# Designing a minibinder for a plant RNase H domain

The starting design is an 82-residue helical minibinder set against an RNase H type-1 domain-containing protein from flowering plants (Mesangiospermae). Every structure and outcome described here is a computational prediction, not a measurement.

Target sequence: MSKKVILEYDGASKGNPGRSGAGGVLKSESGAEIARFREGLGHGTNNAAEYAALNRGMKTALDMGYDQIHVRGDSQLVHNQVQGHWKTRNENMSRYCSEAQQLGSQFKSFDMEHVPRGYNTAADSEANKAVNLPPGHVETEGGPYGYGGRY

Starting design: MSLADQFVRDVDSASELFRVLKAIDVELDKGPDGGDFSADDLRRLIVWMSEQIRKFPDYADYLEGYRDDLRKALVAKEAADQ

Predicted starting complex, target first:
Amino acid sequence: MSKKVILEYDGASKGNPGRSGAGGVLKSESGAEIARFREGLGHGTNNAAEYAALNRGMKTALDMGYDQIHVRGDSQLVHNQVQGHWKTRNENMSRYCSEAQQLGSQFKSFDMEHVPRGYNTAADSEANKAVNLPPGHVETEGGPYGYGGRY
Amino acid sequence: MSLADQFVRDVDSASELFRVLKAIDVELDKGPDGGDFSADDLRRLIVWMSEQIRKFPDYADYLEGYRDDLRKALVAKEAADQ
Repeated sequence: MSKKVILEYDGASKGNPGRSGAGGVLKSESGAEIARFREGLGHGTNNAAEYAALNRGMKTALDMGYDQIHVRGDSQLVHNQVQGHWKTRNENMSRYCSEAQQLGSQFKSFDMEHVPRGYNTAADSEANKAVNLPPGHVETEGGPYGYGGRY
Repeated sequence: MSLADQFVRDVDSASELFRVLKAIDVELDKGPDGGDFSADDLRRLIVWMSEQIRKFPDYADYLEGYRDDLRKALVAKEAADQ
């Protein structure tokens, strides 16, 4: 049975480069929150944090058994690079973008939408919390059954 | 008027910056020495890109990639010209 999820992702940094974090929210098609995640990244750029959040969100969705995903984020750069509209030209960006594309290919259905700032506030909140996590530390709340069925 | 004159201009927004970058991509994709850009074109583009890195700090790591590729193209162009 096909399962669809909506991912909202965001990266945050204190300075650019600076102390950074990745965060996001997984929602049902009806908008009900399924899960939240946050990952500490240590020192890095805001763009690297955006990619880390995208990639962590897709990994989390795959781990929960979703095979269809709609992705929302407020990074025009990440959106257009993953969609193949813009060149990466940067070795680190190429690696992040290739990883995002590889993860996206694991879904039966994958699409992305760029949203204005202000329409991504839950993901932004998680990313800002993640700034204070140790590098590599991942926290996830909720699960495939939503908040009523913790895993 | 050199080819670089179409590119090295004052840009006010990320949208306009990315339009210029796409045009630079056309020349860079022609070959390792930067296509129809002369060595002087490439030097001017490298200076311009450094200005954009300072002007658009949110895109600095991305723009540094373009500057690195322009620098590689300049090295290749100068080797071919010698």

From binder helix 1, Phe18 rests against target Leu77 and Trp86, Asp25 and Leu28 meet the target loop at Lys87 and Arg89, and Asp25 and Asp29 form salt bridges there. In a binder loop, Asp58 hydrogen-bonds through its backbone to target Asn47, and Tyr59 touches Leu77. On binder helix 3, Asp61 hydrogen-bonds to target Thr45 and Asn47, Tyr62 lies against Leu77, Thr88 and Met93, and Tyr66 and Asp69 both engage Arg89.

Each variant is built on and compared with the incumbent, the best design so far. Substitutions always refer to the binder.

## 1. Phe18Trp, Asp25Glu, Tyr59Gln, Asp61Asn

Combining Phe18Trp, Asp25Glu, Tyr59Gln and Asp61Asn ranks far worse than the start. All four positions had touched the target, at both nonpolar and polar sites. The variant has no reliable placement, and the loss cannot be assigned to one substitution.

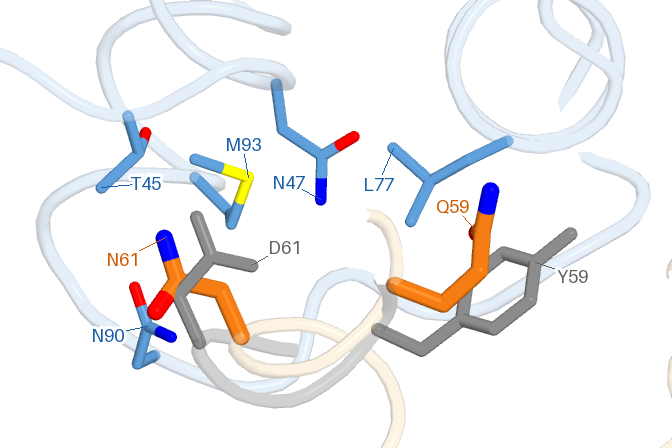
Asp61Asn and Tyr59Gln near target Thr45, Asn47 and Leu77, with old side chains gray, new ones orange and target residues blue. Throughout, dashed lines are the polar contacts of just the one model drawn; the discussion ignores those that don't recur across predictions.

## 2. Asp69Glu

Asp69Glu leaves predicted affinity about level, so the start remains the incumbent. The helix 3 salt bridge to target Arg89 fades to a marginal contact. Glutamate keeps a negative charge nearby, which may be enough.

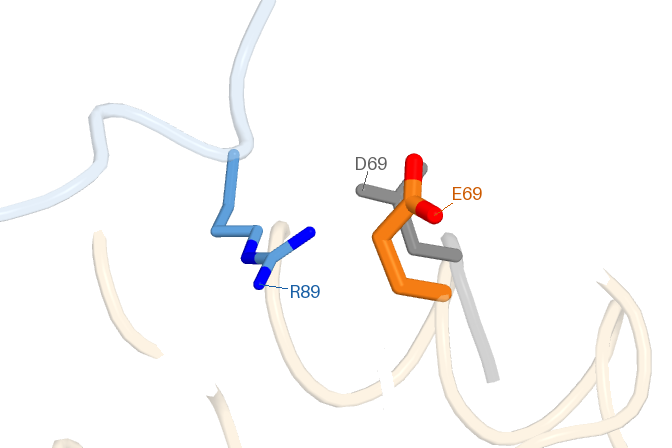
Asp69Glu beside target Arg89.

## 3. Ala14Glu, Asp36Asn, Asp61Glu, Tyr62Met

With Ala14Glu, Asp36Asn, Asp61Glu and Tyr62Met, predicted affinity rises sharply, and all four are carried forward in a new incumbent. Glu14 on helix 1 just reaches target Gln76, while loop position 36 stays off the interface. Glu61 keeps the hydrogen bonds to Thr45 and Asn47 but lacks the backbone bond to Asn90. Met62 retains the Leu77 contact, giving up the tyrosine's contacts with Lys87, Thr88 and Met93.

Elsewhere, binder Tyr59 gains contact with target Trp86, while binder Leu28 and Asp29 loosen from Arg89. Flexible methionine may let the nonpolar patch settle better, but this variant cannot apportion the credit.

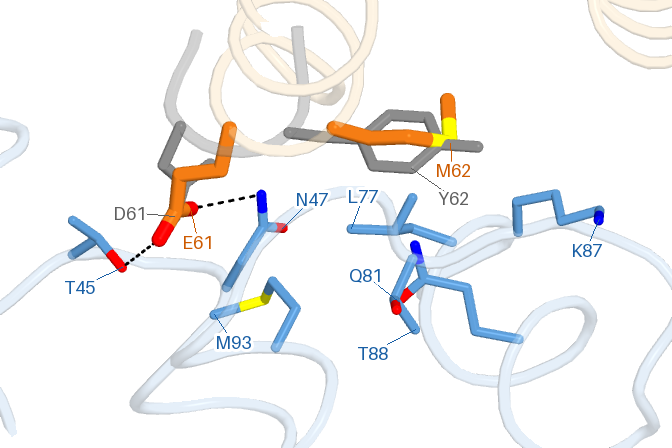
Asp61Glu and Tyr62Met among target Thr45, Asn47, Leu77, Lys87, Thr88 and Met93.

## 4. Asp69Arg

Asp69Arg is far inferior by the score. The salt bridge to target Arg89 gives way to a close approach of positive charges, so repulsion is the likely cause.

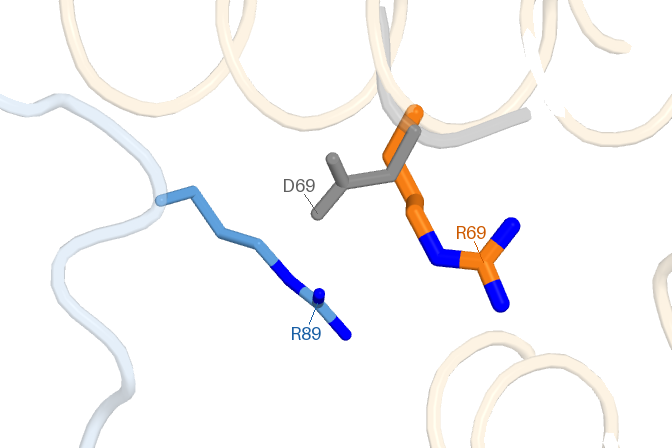
Asp69Arg next to target Arg89.

## 5. Tyr59Asn

Predicted affinity falls steeply with Tyr59Asn. The loop tyrosine had spanned target Leu77 and Trp86. Asparagine reaches only Leu77, and binder Met62 loses its own hold on that leucine. A small polar amide seems a poor substitute for an aromatic ring on this hydrophobic surface.

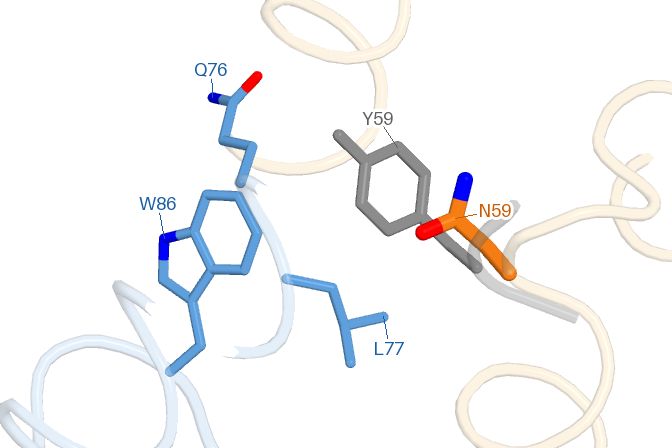
Tyr59Asn with target Gln76, Leu77 and Trp86.

## 6. Leu28Ala

Leu28Ala ranks far worse. Both side chains merely graze target Arg89, so the contacts do not explain the result. Leucine may help hold helix 1 in place within the binder.

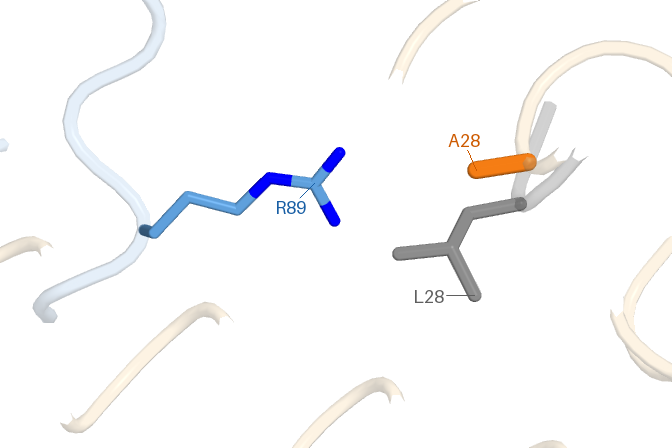
Leu28Ala near target Arg89.

## 7. Glu14Tyr, Lys22Tyr, Glu61Ser, Met62Leu

Together, Glu14Tyr, Lys22Tyr, Glu61Ser and Met62Leu are expected to hurt binding badly, and the complex is no longer modelled with confidence. Binder Glu14 and Lys22 had only skimmed the target, whereas Glu61 bonded to Thr45 and Asn47 and Met62 lay against Leu77. Serine may be too short to replace glutamate, but its effect is not separable here.

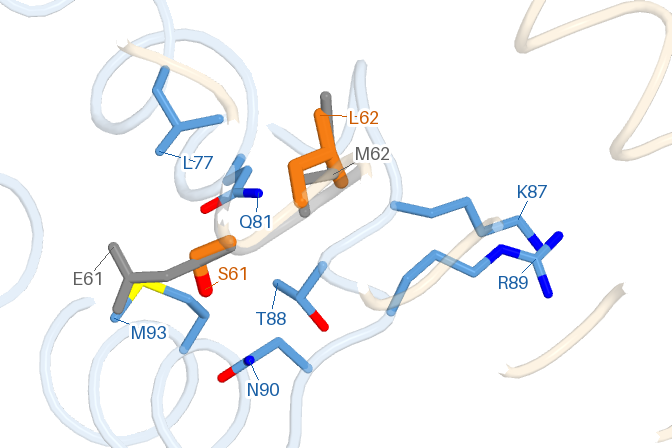
Glu61Ser and Met62Leu laid onto the earlier design's pose, near target Leu77, Thr88, Asn90 and Met93.

## 8. Glu61Leu

By the score, Glu61Leu is much inferior. Leucine's side chain cannot make the hydrogen bonds to target Thr45 and Asn47, and it only brushes Thr45, Asn90 and Met93. This site appears to need a polar tip.

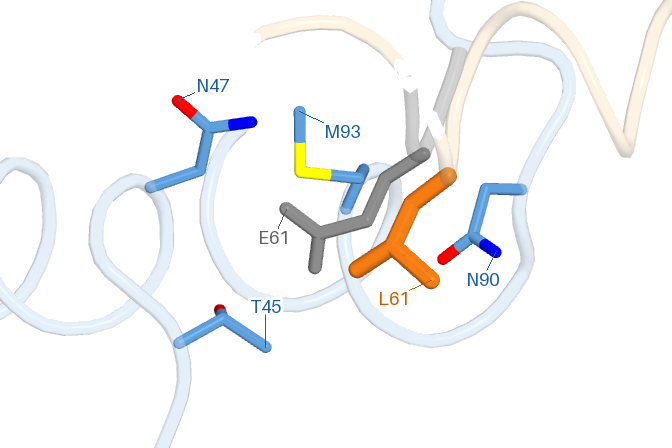
Glu61Leu facing target Thr45, Asn47, Asn90 and Met93.

## 9. Glu14Asn, Phe18Leu, Leu28Tyr, Gly65Tyr

The set Glu14Asn, Phe18Leu, Leu28Tyr and Gly65Tyr ranks far worse, with an uncertain binding geometry. It removes the ring that met target Trp86 and adds bulk at two positions bordering Arg89. Either change could be disruptive, and none of the substitutions is isolated.

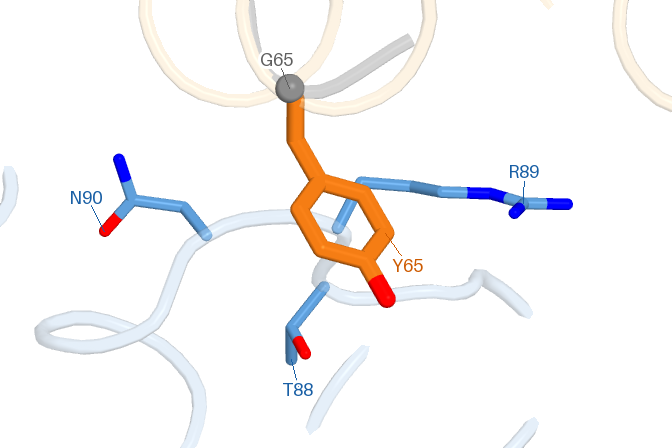
Gly65Tyr overlaid on the earlier design's pose, beside target Thr88, Arg89 and Asn90.

## 10. Tyr59Gln

On its own, Tyr59Gln makes predicted affinity fall a long way. Glutamine trades the ring's contacts with target Leu77 and Trp86 for a hydrogen bond to Asn47, while binder Glu61 loses its bond to Asn47 and its packing against Thr45.

Binder Ser15, Phe18 and Leu28 gain contacts with Gln76, Leu77 and Arg89 respectively, but these do not compensate. As with asparagine, the missing aromatic ring is the probable cause.

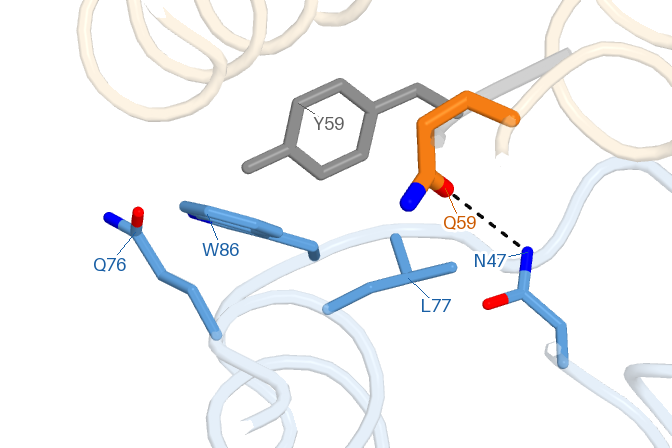
Tyr59Gln amid target Asn47, Gln76, Leu77 and Trp86.

## 11. Asp29Gly

Asp29Gly ranks about the same and is not carried forward. Helix 1 loses a salt bridge to target Lys87, while binder Met62 gains contact with Trp86. The bridge may be worth little, or the new packing may offset it.

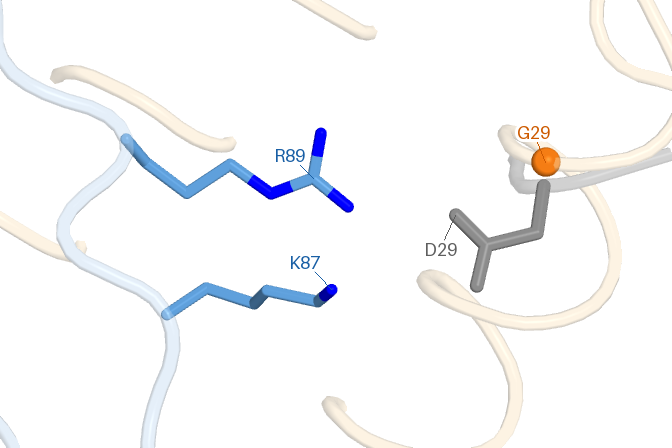
Asp29Gly near target Lys87 and Arg89.

## 12. Glu61Ile

Glu61Ile is expected to hurt binding. Isoleucine nestles against target Thr45 and Asn90, perhaps explaining why it costs less than leucine. Even so, nonpolar contact apparently cannot replace the hydrogen bonds to Thr45 and Asn47.

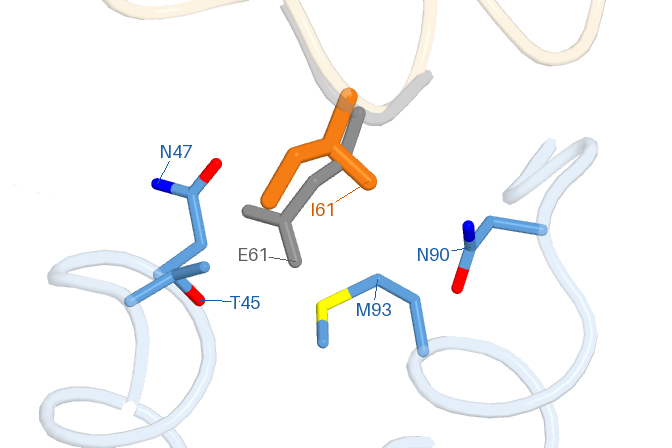
Glu61Ile with target Thr45, Asn47, Asn90 and Met93.

## 13. Tyr66Phe

Tyr66Phe is far inferior by the score and yields no dependable model of the complex. The helix 3 tyrosine had lain against target Arg89. Only its hydroxyl is removed, which suggests that this group matters, although the contacts do not show how.

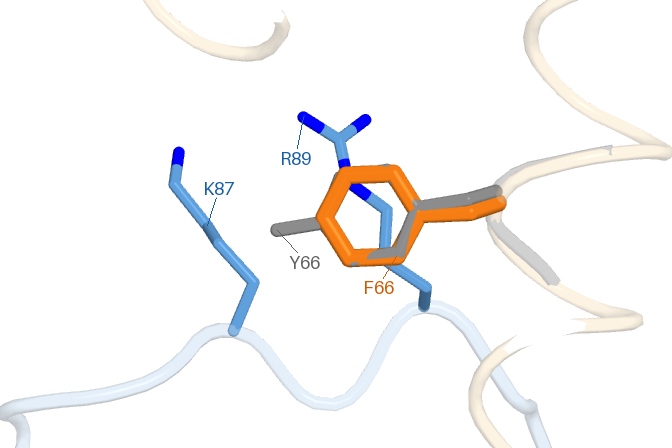
Tyr66Phe superposed on the earlier design's pose, by target Lys87 and Arg89.

## 14. Tyr66His

Predicted affinity also falls sharply for Tyr66His, and the binder's position is again unresolved. Histidine offers a polar but smaller ring in place of the one against target Arg89. Taken with phenylalanine, this suggests a need for both tyrosine's reach and its hydroxyl.

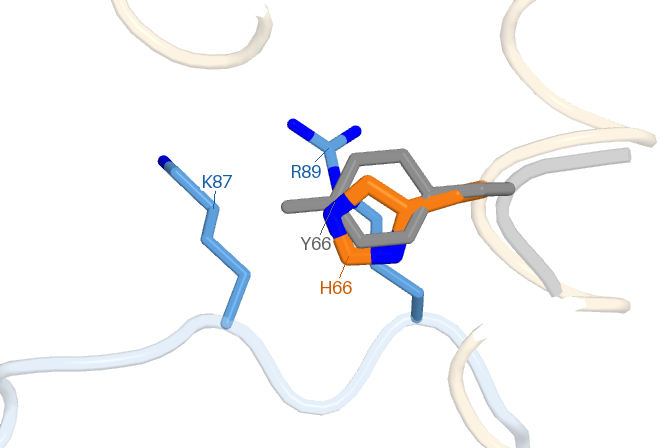
Tyr66His alongside target Lys87 and Arg89.

## 15. Lys22Asp, Asp29Asn, Glu61Arg, Met62Leu

A variant carrying Lys22Asp, Asp29Asn, Glu61Arg and Met62Leu ranks far worse and lacks a trustworthy placement. It reverses a charge at the edge of target His85 and Trp86, neutralizes a partner of Lys87, and alters the residues facing Thr45, Asn47 and Leu77. Other results at position 61 make arginine a plausible culprit, but an unproven one.

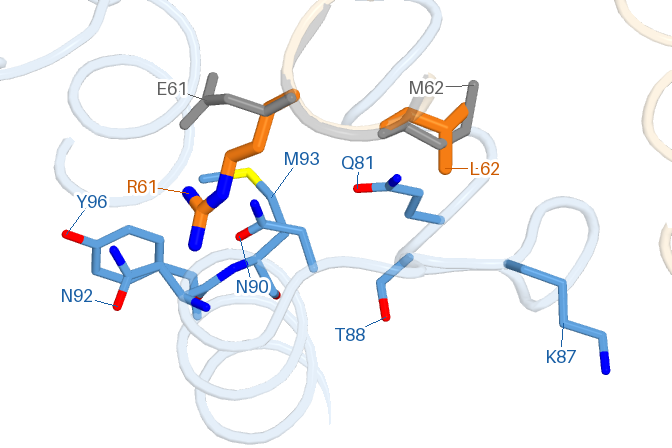
Met62Leu and Glu61Arg laid onto the earlier design's pose, near target Gln81, Thr88, Asn90 and Met93.

## 16. Gly65Ala

Gly65Ala is expected to hurt binding considerably. Where the helix 3 glycine scarcely met target Arg89, alanine presses against Arg89 and Asn90. Binder Leu28 and Asp29 regain their Arg89 contacts, but binder Asp58 loses its backbone hydrogen bond to Asn47. Even a methyl group may be enough to shift the helix out of its preferred seat.

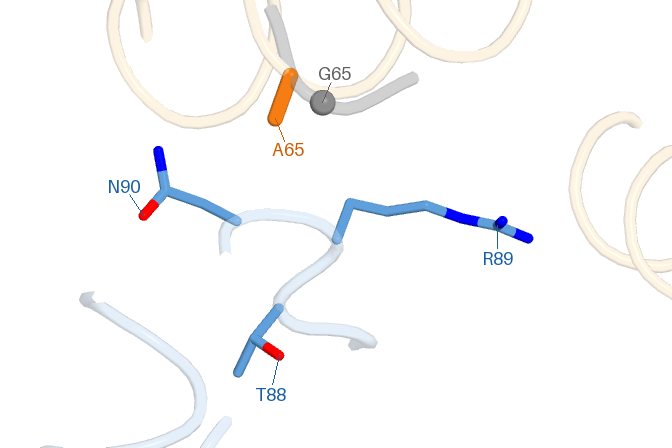
Gly65Ala beside target Thr88, Arg89 and Asn90.

## 17. Asp69Asn

Asp69Asn ranks worse. The neutral amide keeps only a faint contact with target Arg89, and a new salt bridge from binder Asp29 does not make up the loss. The series at position 69 points to charge: another acid is tolerated, a neutral residue costs something, and a positive one costs much more.

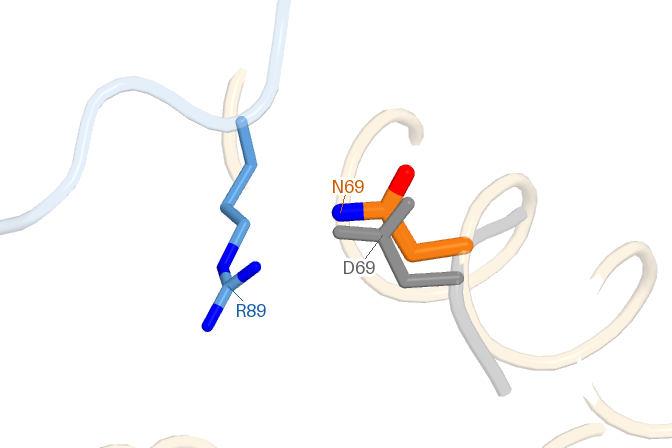
Asp69Asn near target Arg89.

## 18. Glu61Asp

Returning to aspartate with Glu61Asp is inferior by the score. The hydrogen bonds to target Thr45 and Asn47 persist and the backbone bond to Asn90 returns, so the contacts offer no clear explanation. Glutamate's extra length may allow a more relaxed fit. This reversal suggests that Asp61Glu supplied part of the gain in variant 3.

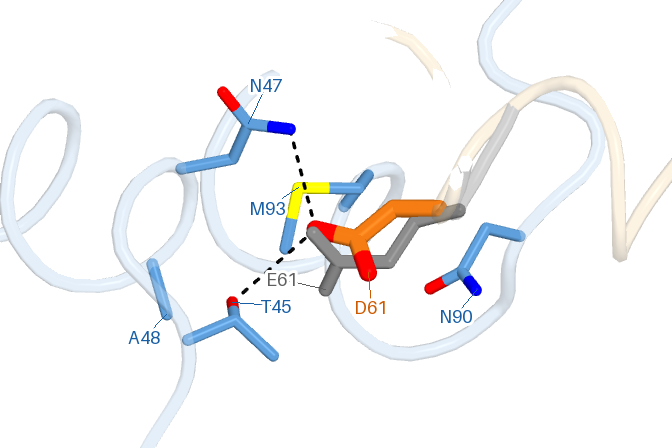
Glu61Asp with target Thr45, Asn47, Ala48, Asn90 and Met93.

## 19. Phe56Tyr

Phe56Tyr ranks better and becomes the incumbent. Neither ring at this loop position makes steady contact with the target. Elsewhere, binder Met62 gains contact with target Trp86, and binder Asp29 loses its bridge to Lys87. The same exchange brought no gain in variant 11, so the contacts alone do not explain the benefit. The hydroxyl may steady the loop that carries Asp58 and Tyr59.

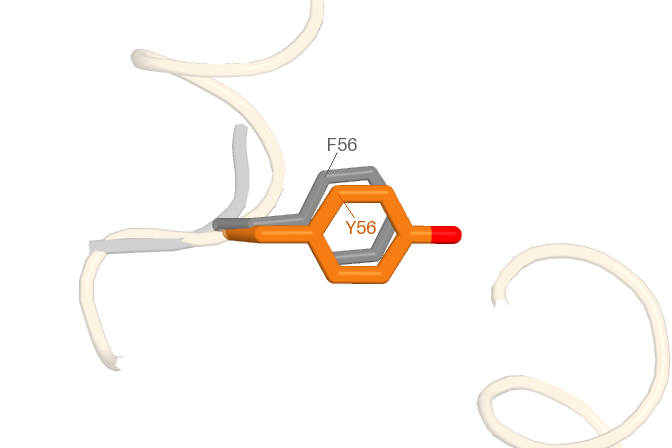
Phe56Tyr, with no target residue close enough to be drawn.

## The resulting design

Variant 19 is the best overall. It carries Ala14Glu, Asp36Asn, Phe56Tyr, Asp61Glu and Tyr62Met, ranks far better than the start, and has a confidently predicted interface.

Final design: MSLADQFVRDVDSESELFRVLKAIDVELDKGPDGGNFSADDLRRLIVWMSEQIRKYPDYAEMLEGYRDDLRKALVAKEAADQ

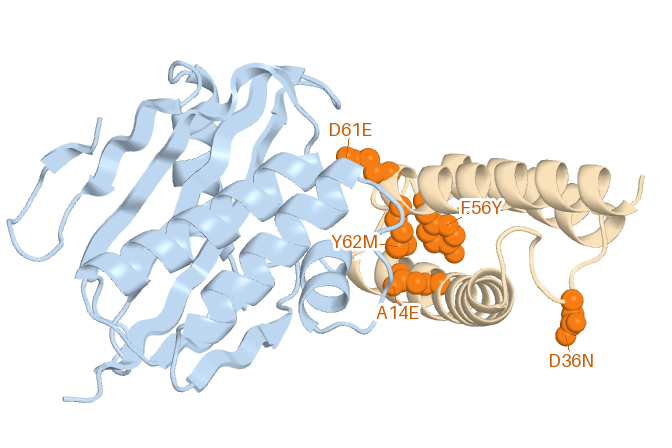
The whole final complex, with the target pale blue, the binder pale orange and side chains that differ from the start as orange spheres.

## What this target wants from a binder

At target Leu77 and Trp86, the predictions favor hydrophobic cover from binder Phe18, Tyr59 and Met62. The evidence is strongest for Tyr59, where both polar amides fare much worse. Positions 18 and 62 are changed only in combinations.

At target Thr45 and Asn47, they favor a hydrogen-bonding acid at binder position 61, with glutamate ahead of aspartate, alongside the backbone bond from binder Asp58.

Around target Arg89, they favor binder Tyr66, a negative charge at position 69 and glycine at position 65. Binder Asp25 also pairs with Arg89 but is never tested alone, while Asp29 appears dispensable. Leu28 and Tyr56 are preferred despite little or no direct contact.

The predictions argue against nonpolar side chains at binder position 61, a positive charge at 69, added bulk at 65, phenylalanine or histidine at 66, and alanine at 28. Extra contacts alone do not make a design rank better, especially when the hydrogen bonds to target Asn47 are disturbed.